# A nanobody interface on the protease Prp

The nanobody covers a stretch of β-strands and adjoining loops on the ribosomal processing cysteine protease Prp from Porcincola intestinalis. This surface mixes nonpolar side chains with serines and charged residues. All structures here are computed, and every effect on binding is a prediction drawn from them, not a measurement.

Target sequence: MIRIQLYKSGDDFLGFECKGHAGAGDGEYDLICNSVSVLTINTANAIESLTETAFSEEEKPEGGYLKVVLSSPKDHDAQLLMRAMVLGLEQIAGNYPDYIRIQKREVNP

Starting nanobody sequence: QVQLVETGGGLVQPGGSLRLSCTASGFRFGKSIMTWYRQAPGKQRELVAVIDAGGGSTNYTDSVRGRFTISRDNTKNMVYLQMNSLKPEDTAVYYCNVNFDDSWGQGTQVTVSS

Co-folded model of the target and the binder:
Amino acid sequence: MIRIQLYKSGDDFLGFECKGHAGAGDGEYDLICNSVSVLTINTANAIESLTETAFSEEEKPEGGYLKVVLSSPKDHDAQLLMRAMVLGLEQIAGNYPDYIRIQKREVNP
Amino acid sequence: QVQLVETGGGLVQPGGSLRLSCTASGFRFGKSIMTWYRQAPGKQRELVAVIDAGGGSTNYTDSVRGRFTISRDNTKNMVYLQMNSLKPEDTAVYYCNVNFDDSWGQGTQVTVSS
């Protein structure tokens, strides 16, 4: 089971934590894991290369864990990239509800 | 591993002030969003204040806005919560947190009573 937690403040996405997207030798599960990995890693790379927003990044050497938290939610372009990632992740979860769960956590005071 | 140590709690009369401190280690403090949460007996833990990595953006839950001030010193890896005009409803264990993580320190007890 791939588990994704999205950190939200109102309409803004502040970050995410993705677990369990390491392949397990199950063909369909491995394809979904790869799709989630590409979406999340490309989003982090795009924020780094295309915006001025810094972020904290945590990953495990064995794979199957990635956490990204934006240092500030203020940048419109970083928010657009985050929303694009979320759109893709929600489409995958809609097609494969037995393999992936997305939870949104409001972190607004 | 992330380590968070909260200090500065105590017993104070209504209208009084306290300054909470959080020391943090085991992560890149200068890139992290830091938060203060509190948990009163029998209640869910609630977010109190948030500060971005640079210290330029802060936000507060409505019940503490104008009374509490979150700040940070990135050279000392410290986060602070200045609490003024304290009320009995501010009584809780206060926790700092990094990047909305599920790991928690011991917290520091704040008690506001006559």

Residues are numbered sequentially along each chain, not by an antibody scheme. Each step mutates the best design so far, initially the starting nanobody, and is compared with it.

## CDR3 against Tyr7 and Leu14

Step 1 changes binder Phe100, in CDR3, to Trp. The phenylalanine packs against target Tyr7, Leu14, Val69 and Val107, and its backbone hydrogen-bonds to target Arg105. The predicted binding outcome, relative to the starting design, is a loss. The variant has no reliable pose, so its contacts are unknown, but the larger indole may sit less comfortably on this mostly nonpolar patch.

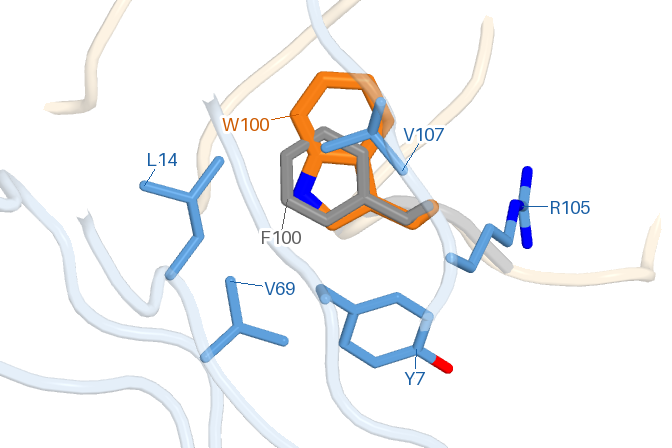
Phe100 to Trp beside target Tyr7, Leu14, Val69 and Val107, with the old side chain in gray, the new one in orange and target residues in blue. These views use one predicted model apiece and draw its polar contacts as dashes; a bond that most other predictions lack is treated as absent in the text.

Step 2 replaces the same ring by mutating Phe100 to Arg. The takeaway is that predicted binding deteriorates sharply. No dependable complex emerges. A positive charge is probably costly among nonpolar side chains and near target Arg105.

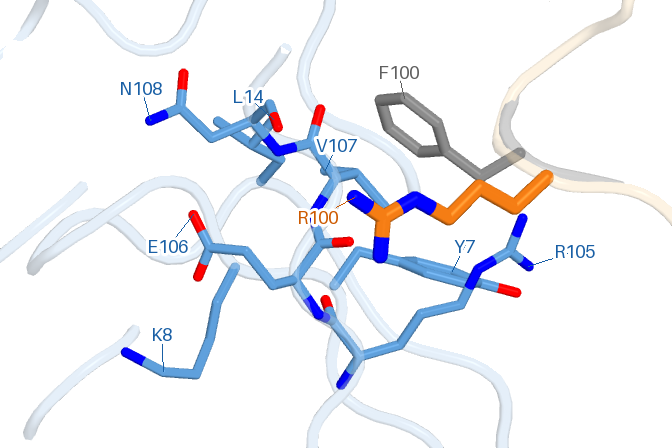
Phe100 to Arg, overlaid on the earlier pose, with target Tyr7, Leu14, Arg105 and Val107.

Step 3 mutates Phe100 to Val, placing a small branched residue at that patch. Once this change is made, the modeled interaction is severely undermined. The placement is uncertain, but valine is likely too short to span the surface the ring covers.

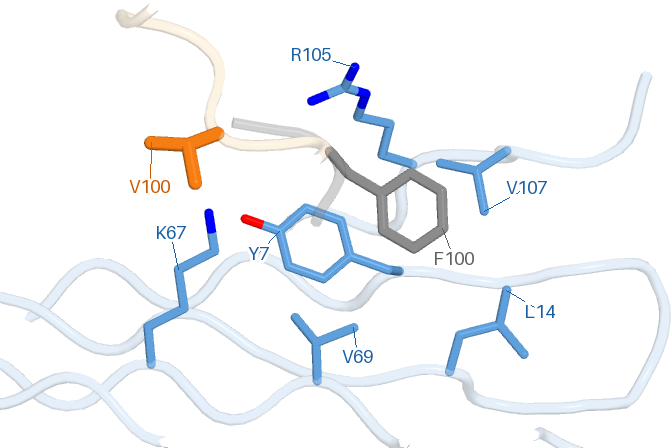
Phe100 to Val, overlaid on the earlier pose, with target Tyr7, Leu14, Val69 and Val107.

## The margins of the interface

Step 4 mutates binder Asn59 to Ile in CDR2, where the asparagine only grazes target Asn108 and Pro109. The predicted outcome is a large loss, with no trustworthy pose. So slight a contact does not explain the result, although a polar residue may suit this edge better.

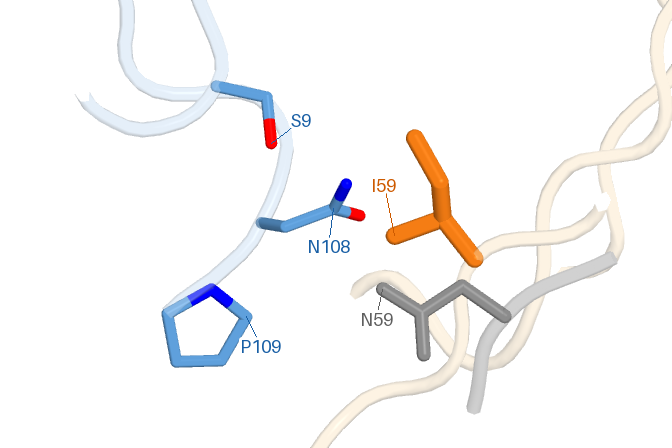
Asn59 to Ile near target Ser9, Asn108 and Pro109.

Step 5 changes binder Asp52, a CDR2 residue resting against target Ser72, to Ser. Here, computed binding deteriorates greatly. The model cannot place the variant with confidence. The shorter side chain may give up the contact or provide less support for the CDR2 loop.

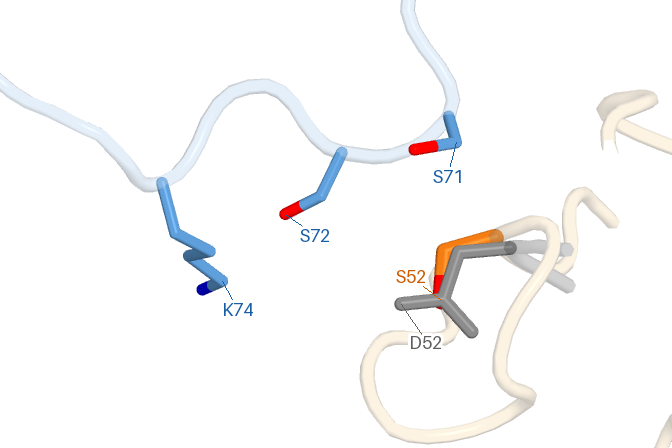
Asp52 to Ser near target Ser71, Ser72 and Lys74.

Step 6 mutates binder Asp102 to Tyr in CDR3, where the aspartate lightly brushes target Arg105. With this mutation, the predicted interaction is badly undermined, and the pose is unresolved. Exchanging an acid for a bulky ring near an arginine could be unfavorable, but the original contact is too faint to establish a cause.

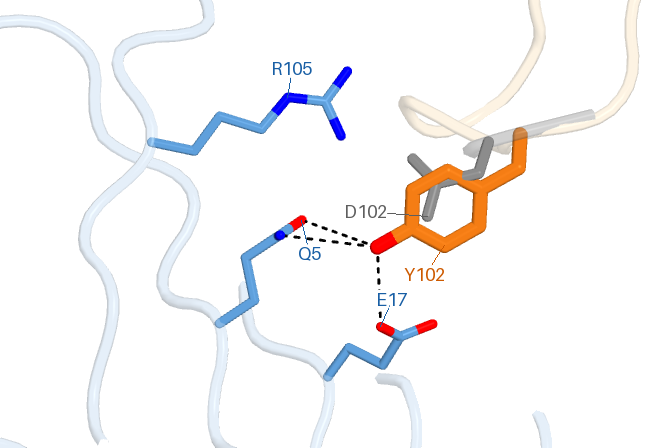
Asp102 to Tyr near target Gln5, Glu17 and Arg105.

## The strand surface around Val69

Step 7 combines Ile33 to Arg in CDR1 with Asp101 to Asn in CDR3. Binder Ile33 packs on target Val69 and Ser71, while Asp101 forms a salt bridge with target Lys67 and lies near the like-charged Glu58. The predicted outcome for the pair is a large loss, without a reliable structure. Placing a charge against Val69 and removing the salt bridge are both plausible costs, and this step cannot separate them.

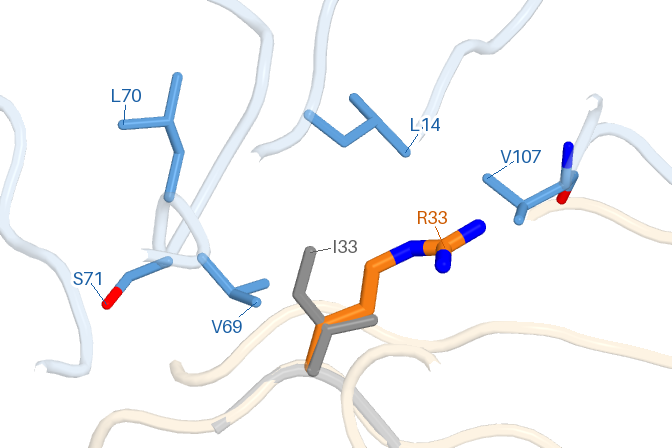
Ile33 to Arg, overlaid on the earlier pose, with target Leu14, Val69, Leu70 and Ser71.

Step 8 changes binder Asn99, in CDR3, to Val. The asparagine hydrogen-bonds to target Ser56, packs on Val69 and makes a backbone hydrogen bond to Lys67. The takeaway is a steep deterioration in modeled binding. The arrangement of the complex is uncertain, but valine has no polar side-chain group with which to keep the Ser56 bond.

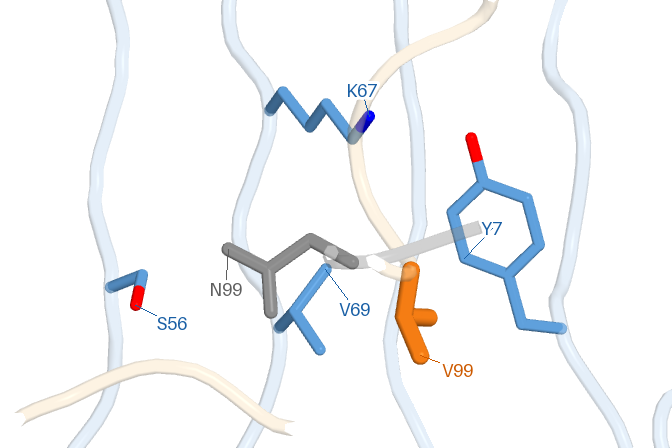
Asn99 to Val, overlaid on the earlier pose, with target Ser56, Lys67 and Val69.

Step 9 pairs Ser32 to Glu in CDR1 with Phe100 to Tyr. Binder Ser32 makes only glancing contact with target Ser56, and Phe100 occupies the patch around target Tyr7 and Leu14. Once both mutations are made, the predicted interaction is undermined. No firm pose is obtained. Either the added charge or the hydroxyl on the ring could be responsible.

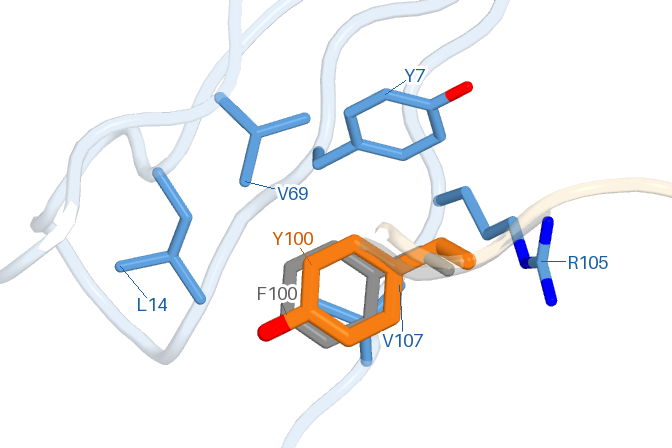
Phe100 to Tyr beside target Tyr7, Leu14, Val69 and Val107.

Step 10 mutates Phe100 to Gln, offering the same patch a neutral amide. The computed outcome is a large loss, again with no settled placement. A flexible polar side chain probably cannot replace the broad nonpolar face of the ring.

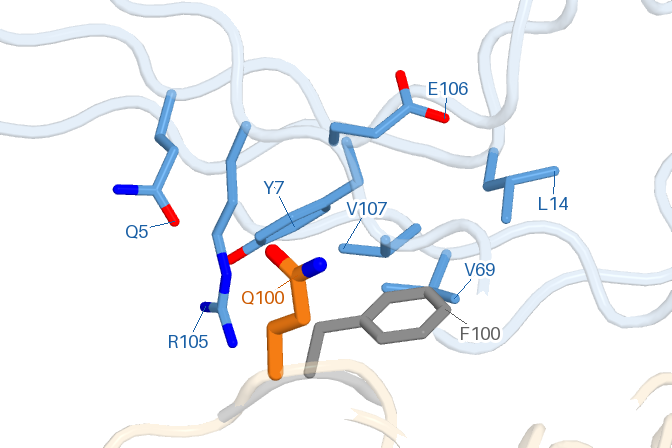
Phe100 to Gln, overlaid on the earlier pose, with target Tyr7, Leu14, Val69 and Val107.

## CDR1 and CDR2 near Ser56 and Ser71

Step 11 makes two CDR2 mutations, Asp52 to Asn and Ala53 to Phe. Binder Asp52 rests on target Ser72, while Ala53 packs on target Ser71 and shares a backbone-to-backbone hydrogen bond with it. The takeaway is that predicted binding improves, and this variant becomes the best design so far.

Phe53 lies across target Ala54, Phe55, Ser56, Leu70 and Ser71, whereas Asn52 only grazes Ser71. The backbone bond at position 53 is absent, as are the backbone bonds from binder Lys31 to target Ser56 and Ser71 and the packing of binder Thr61 on target Pro109. The wider surface covered by the ring plausibly outweighs these losses, although neither mutation is tested alone. Both are carried forward.

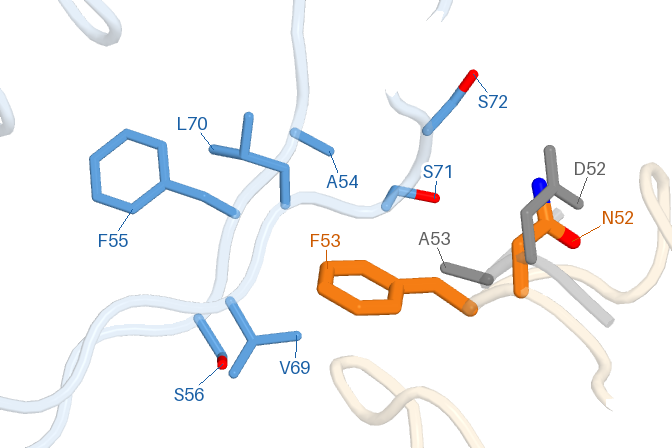
Asp52 to Asn and Ala53 to Phe with target Ala54, Phe55, Ser56, Leu70, Ser71 and Ser72.

Step 12 shortens binder Ile33, which packs on target Val69 and Ser71, by mutating it to Val. After this change, the modeled interaction is preserved at about the level of the best design so far. Valine keeps the same partners, and binder Phe53 gains a backbone hydrogen bond to Ser71. The extra carbon of isoleucine appears dispensable, but with no clear gain the design retains Ile33.

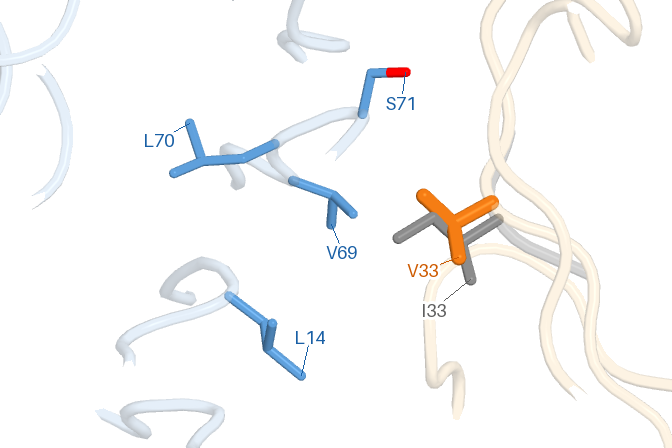
Ile33 to Val beside target Leu14, Val69, Leu70 and Ser71.

Step 13 changes binder Lys31, in CDR1, to Met. The lysine now only skims target Phe55 and Ser56. Against the best design so far, the predicted outcome is a large loss. The variant cannot be placed reliably, and the lysine's slight contacts offer no explanation.

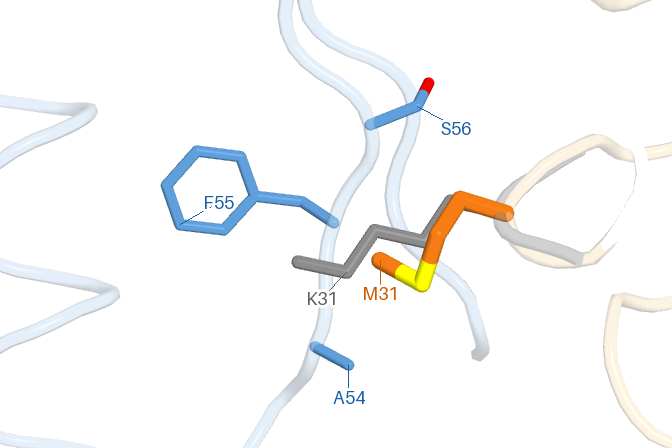
Lys31 to Met near target Ala54, Phe55 and Ser56.

Step 14 combines Lys31 to Met, at that same light contact, with Phe100 to Trp at the patch of target Tyr7, Leu14, Val69 and Val107. For this pair, computed binding deteriorates sharply. Trp100 keeps the packing partners of phenylalanine and the backbone bond to Arg105, and the Met31 backbone hydrogen-bonds to target Ser56. Elsewhere, binder Tyr37 loses its hydrogen bond to target Arg105, and Phe53 loses contact with target Leu70. The indole can thus be accommodated, perhaps at the expense of the surrounding fit. Each mutation is also unfavorable alone, so neither can be singled out.

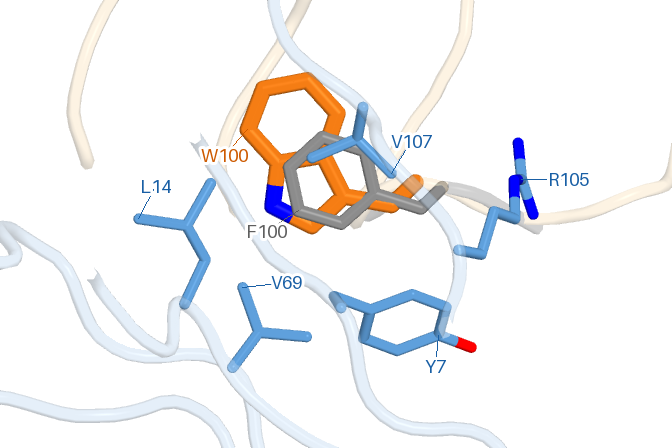
Phe100 to Trp beside target Tyr7, Leu14, Val69, Arg105 and Val107.

Step 15 mutates binder Phe53 to Leu, replacing the ring that covers target Ala54, Phe55, Ser56, Leu70 and Ser71. With leucine in place, the predicted interaction is severely undermined, and no credible pose results. Nonpolar character alone seems insufficient, which suggests that the breadth and flatness of the ring matter here.

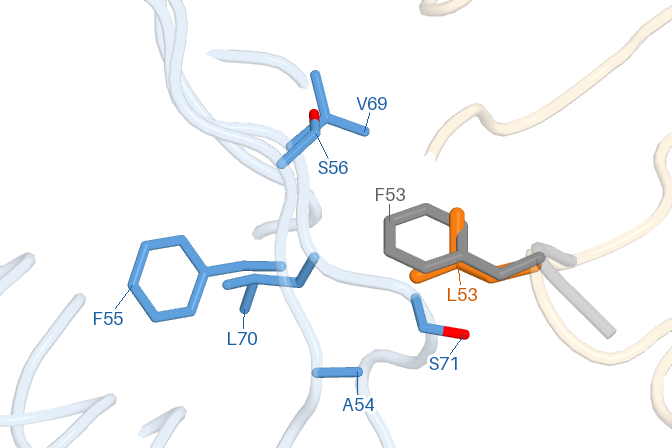
Phe53 to Leu, overlaid on the earlier pose, with target Ala54, Phe55, Ser56, Leu70 and Ser71.

## Contacts from Lys67 to Lys74 and the adjoining patch

Step 16 changes binder Asn99 to Lys, at the position that hydrogen-bonds to target Ser56 and Lys67 and packs on Val69. The modeled outcome is a large loss, with the pose left in doubt. Lysine brings a positive charge close to target Lys67. Together with the valine result, this suggests a need for a compact, neutral, polar side chain.

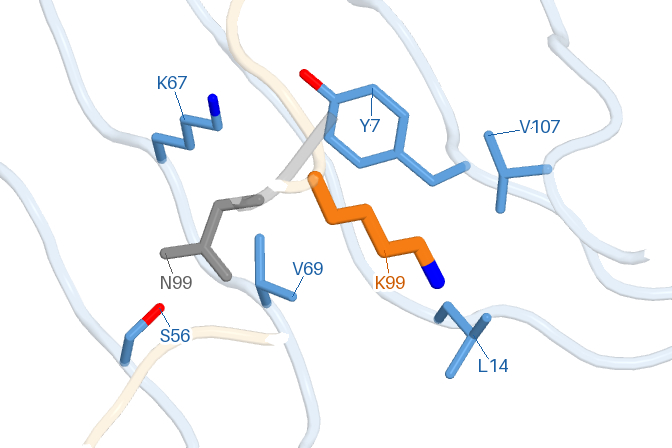
Asn99 to Lys, overlaid on the earlier pose, with target Ser56, Lys67 and Val69.

Step 17 mutates binder Ser57 to Glu in CDR2, where the serine just reaches target Lys74. The takeaway is that predicted binding improves, making this variant the best design so far. Glu57 hydrogen-bonds to target Ser72 and packs on Lys74, while binder Phe53 trades its contact with target Ser56 for one with Val69. The longer side chain probably helps by reaching this loop. Its negative charge may also complement Lys74, although no salt bridge is modeled. Glu57 is carried forward.

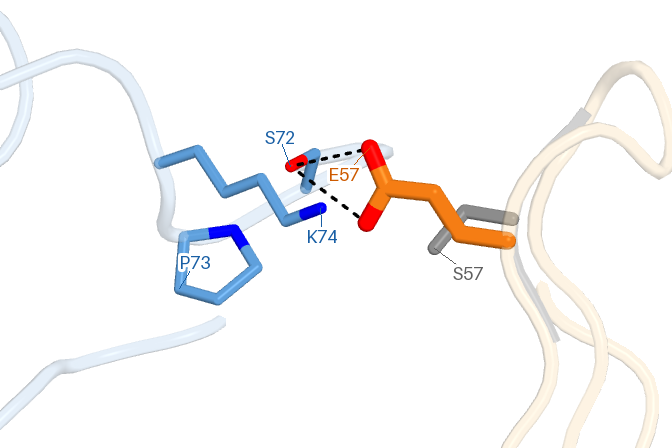
Ser57 to Glu beside target Ser72, Pro73 and Lys74.

Step 18 applies Phe100 to Val to this updated design, in which the phenylalanine packs on target Tyr7, Leu14 and Val107 and keeps its backbone bond to Arg105. Once the mutation is made, the computed interaction is greatly undermined. The pose is unreliable, and the revised CDR2 apparently does not compensate for a small residue here.

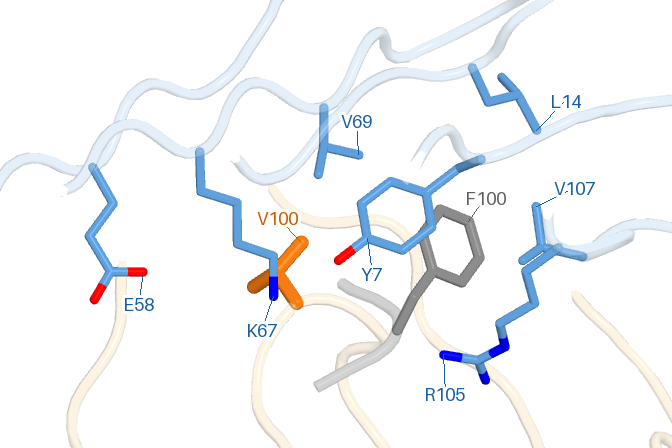
Phe100 to Val, overlaid on the earlier pose, with target Tyr7, Leu14, Arg105 and Val107.

Step 19 mutates Phe100 to Leu, presenting a longer aliphatic side chain to the same target residues. The predicted outcome is a large loss, with no well-defined complex. Leucine probably lacks the flat surface needed to cover the patch. Among the replacements tried at this position, only aromatic ones ever avoid a large loss.

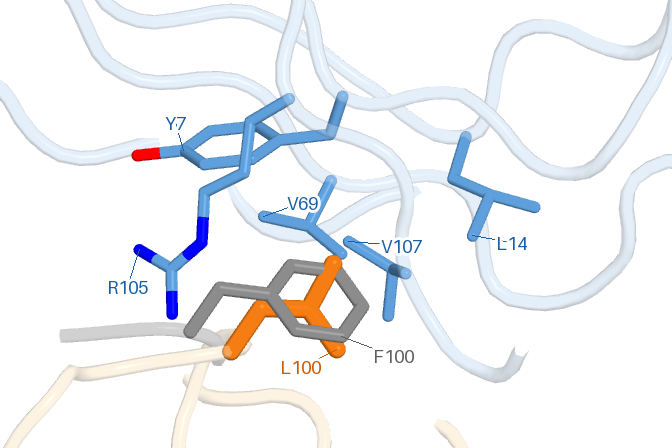
Phe100 to Leu beside target Tyr7, Leu14, Val69 and Val107.

## The resulting interface

The best design overall comes from step 17 and carries Asp52 to Asn, Ala53 to Phe and Ser57 to Glu, all in CDR2. It is predicted to bind far better than the starting nanobody, with moderate confidence in the modeled interface.

Final nanobody sequence: QVQLVETGGGLVQPGGSLRLSCTASGFRFGKSIMTWYRQAPGKQRELVAVINFGGGETNYTDSVRGRFTISRDNTKNMVYLQMNSLKPEDTAVYYCNVNFDDSWGQGTQVTVSS

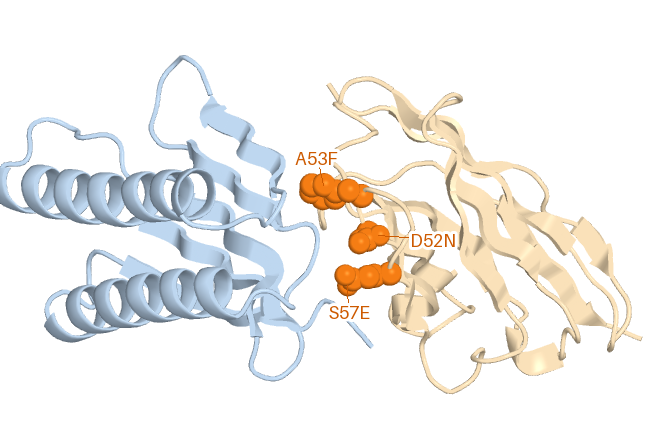
The final complex, with the target in pale blue, the nanobody in pale orange and side chains that differ from the start as orange spheres.

The predictions favor a phenylalanine at each of two binder positions. Phe100 covers target Tyr7, Leu14 and Val107, with a backbone hydrogen bond to Arg105. Phe53, accompanied by Asn52, covers target Ala54, Phe55, Val69, Leu70 and Ser71, with a backbone hydrogen bond to Ser71. A branched nonpolar residue at binder position 33, either isoleucine or valine, suits target Val69.

Around this packing, the predictions favor polar residues matched to their neighbors. Binder Glu57 reaches target Ser72 and Lys74, Asn99 sits against Val69 with a backbone bond to Lys67, and Asn59 hydrogen-bonds to the backbone of Pro109. Binder Asp101 retains its salt bridge to target Lys67, although its contribution is not isolated. In the framework, Tyr37 hydrogen-bonds to target Arg105 and Leu47 packs on Val107 and Pro109; neither is varied.

The predictions disfavor aliphatic, polar, charged or larger replacements for Phe100, leucine at position 53, serine at 52, and valine or lysine at 99. They also argue against nonpolar or bulky replacements for binder Lys31, Asn59 and Asp102, even though the last lies near the like-charged target Glu17 in the final model. On this surface, a residue that appears to make little contact is not necessarily free to change.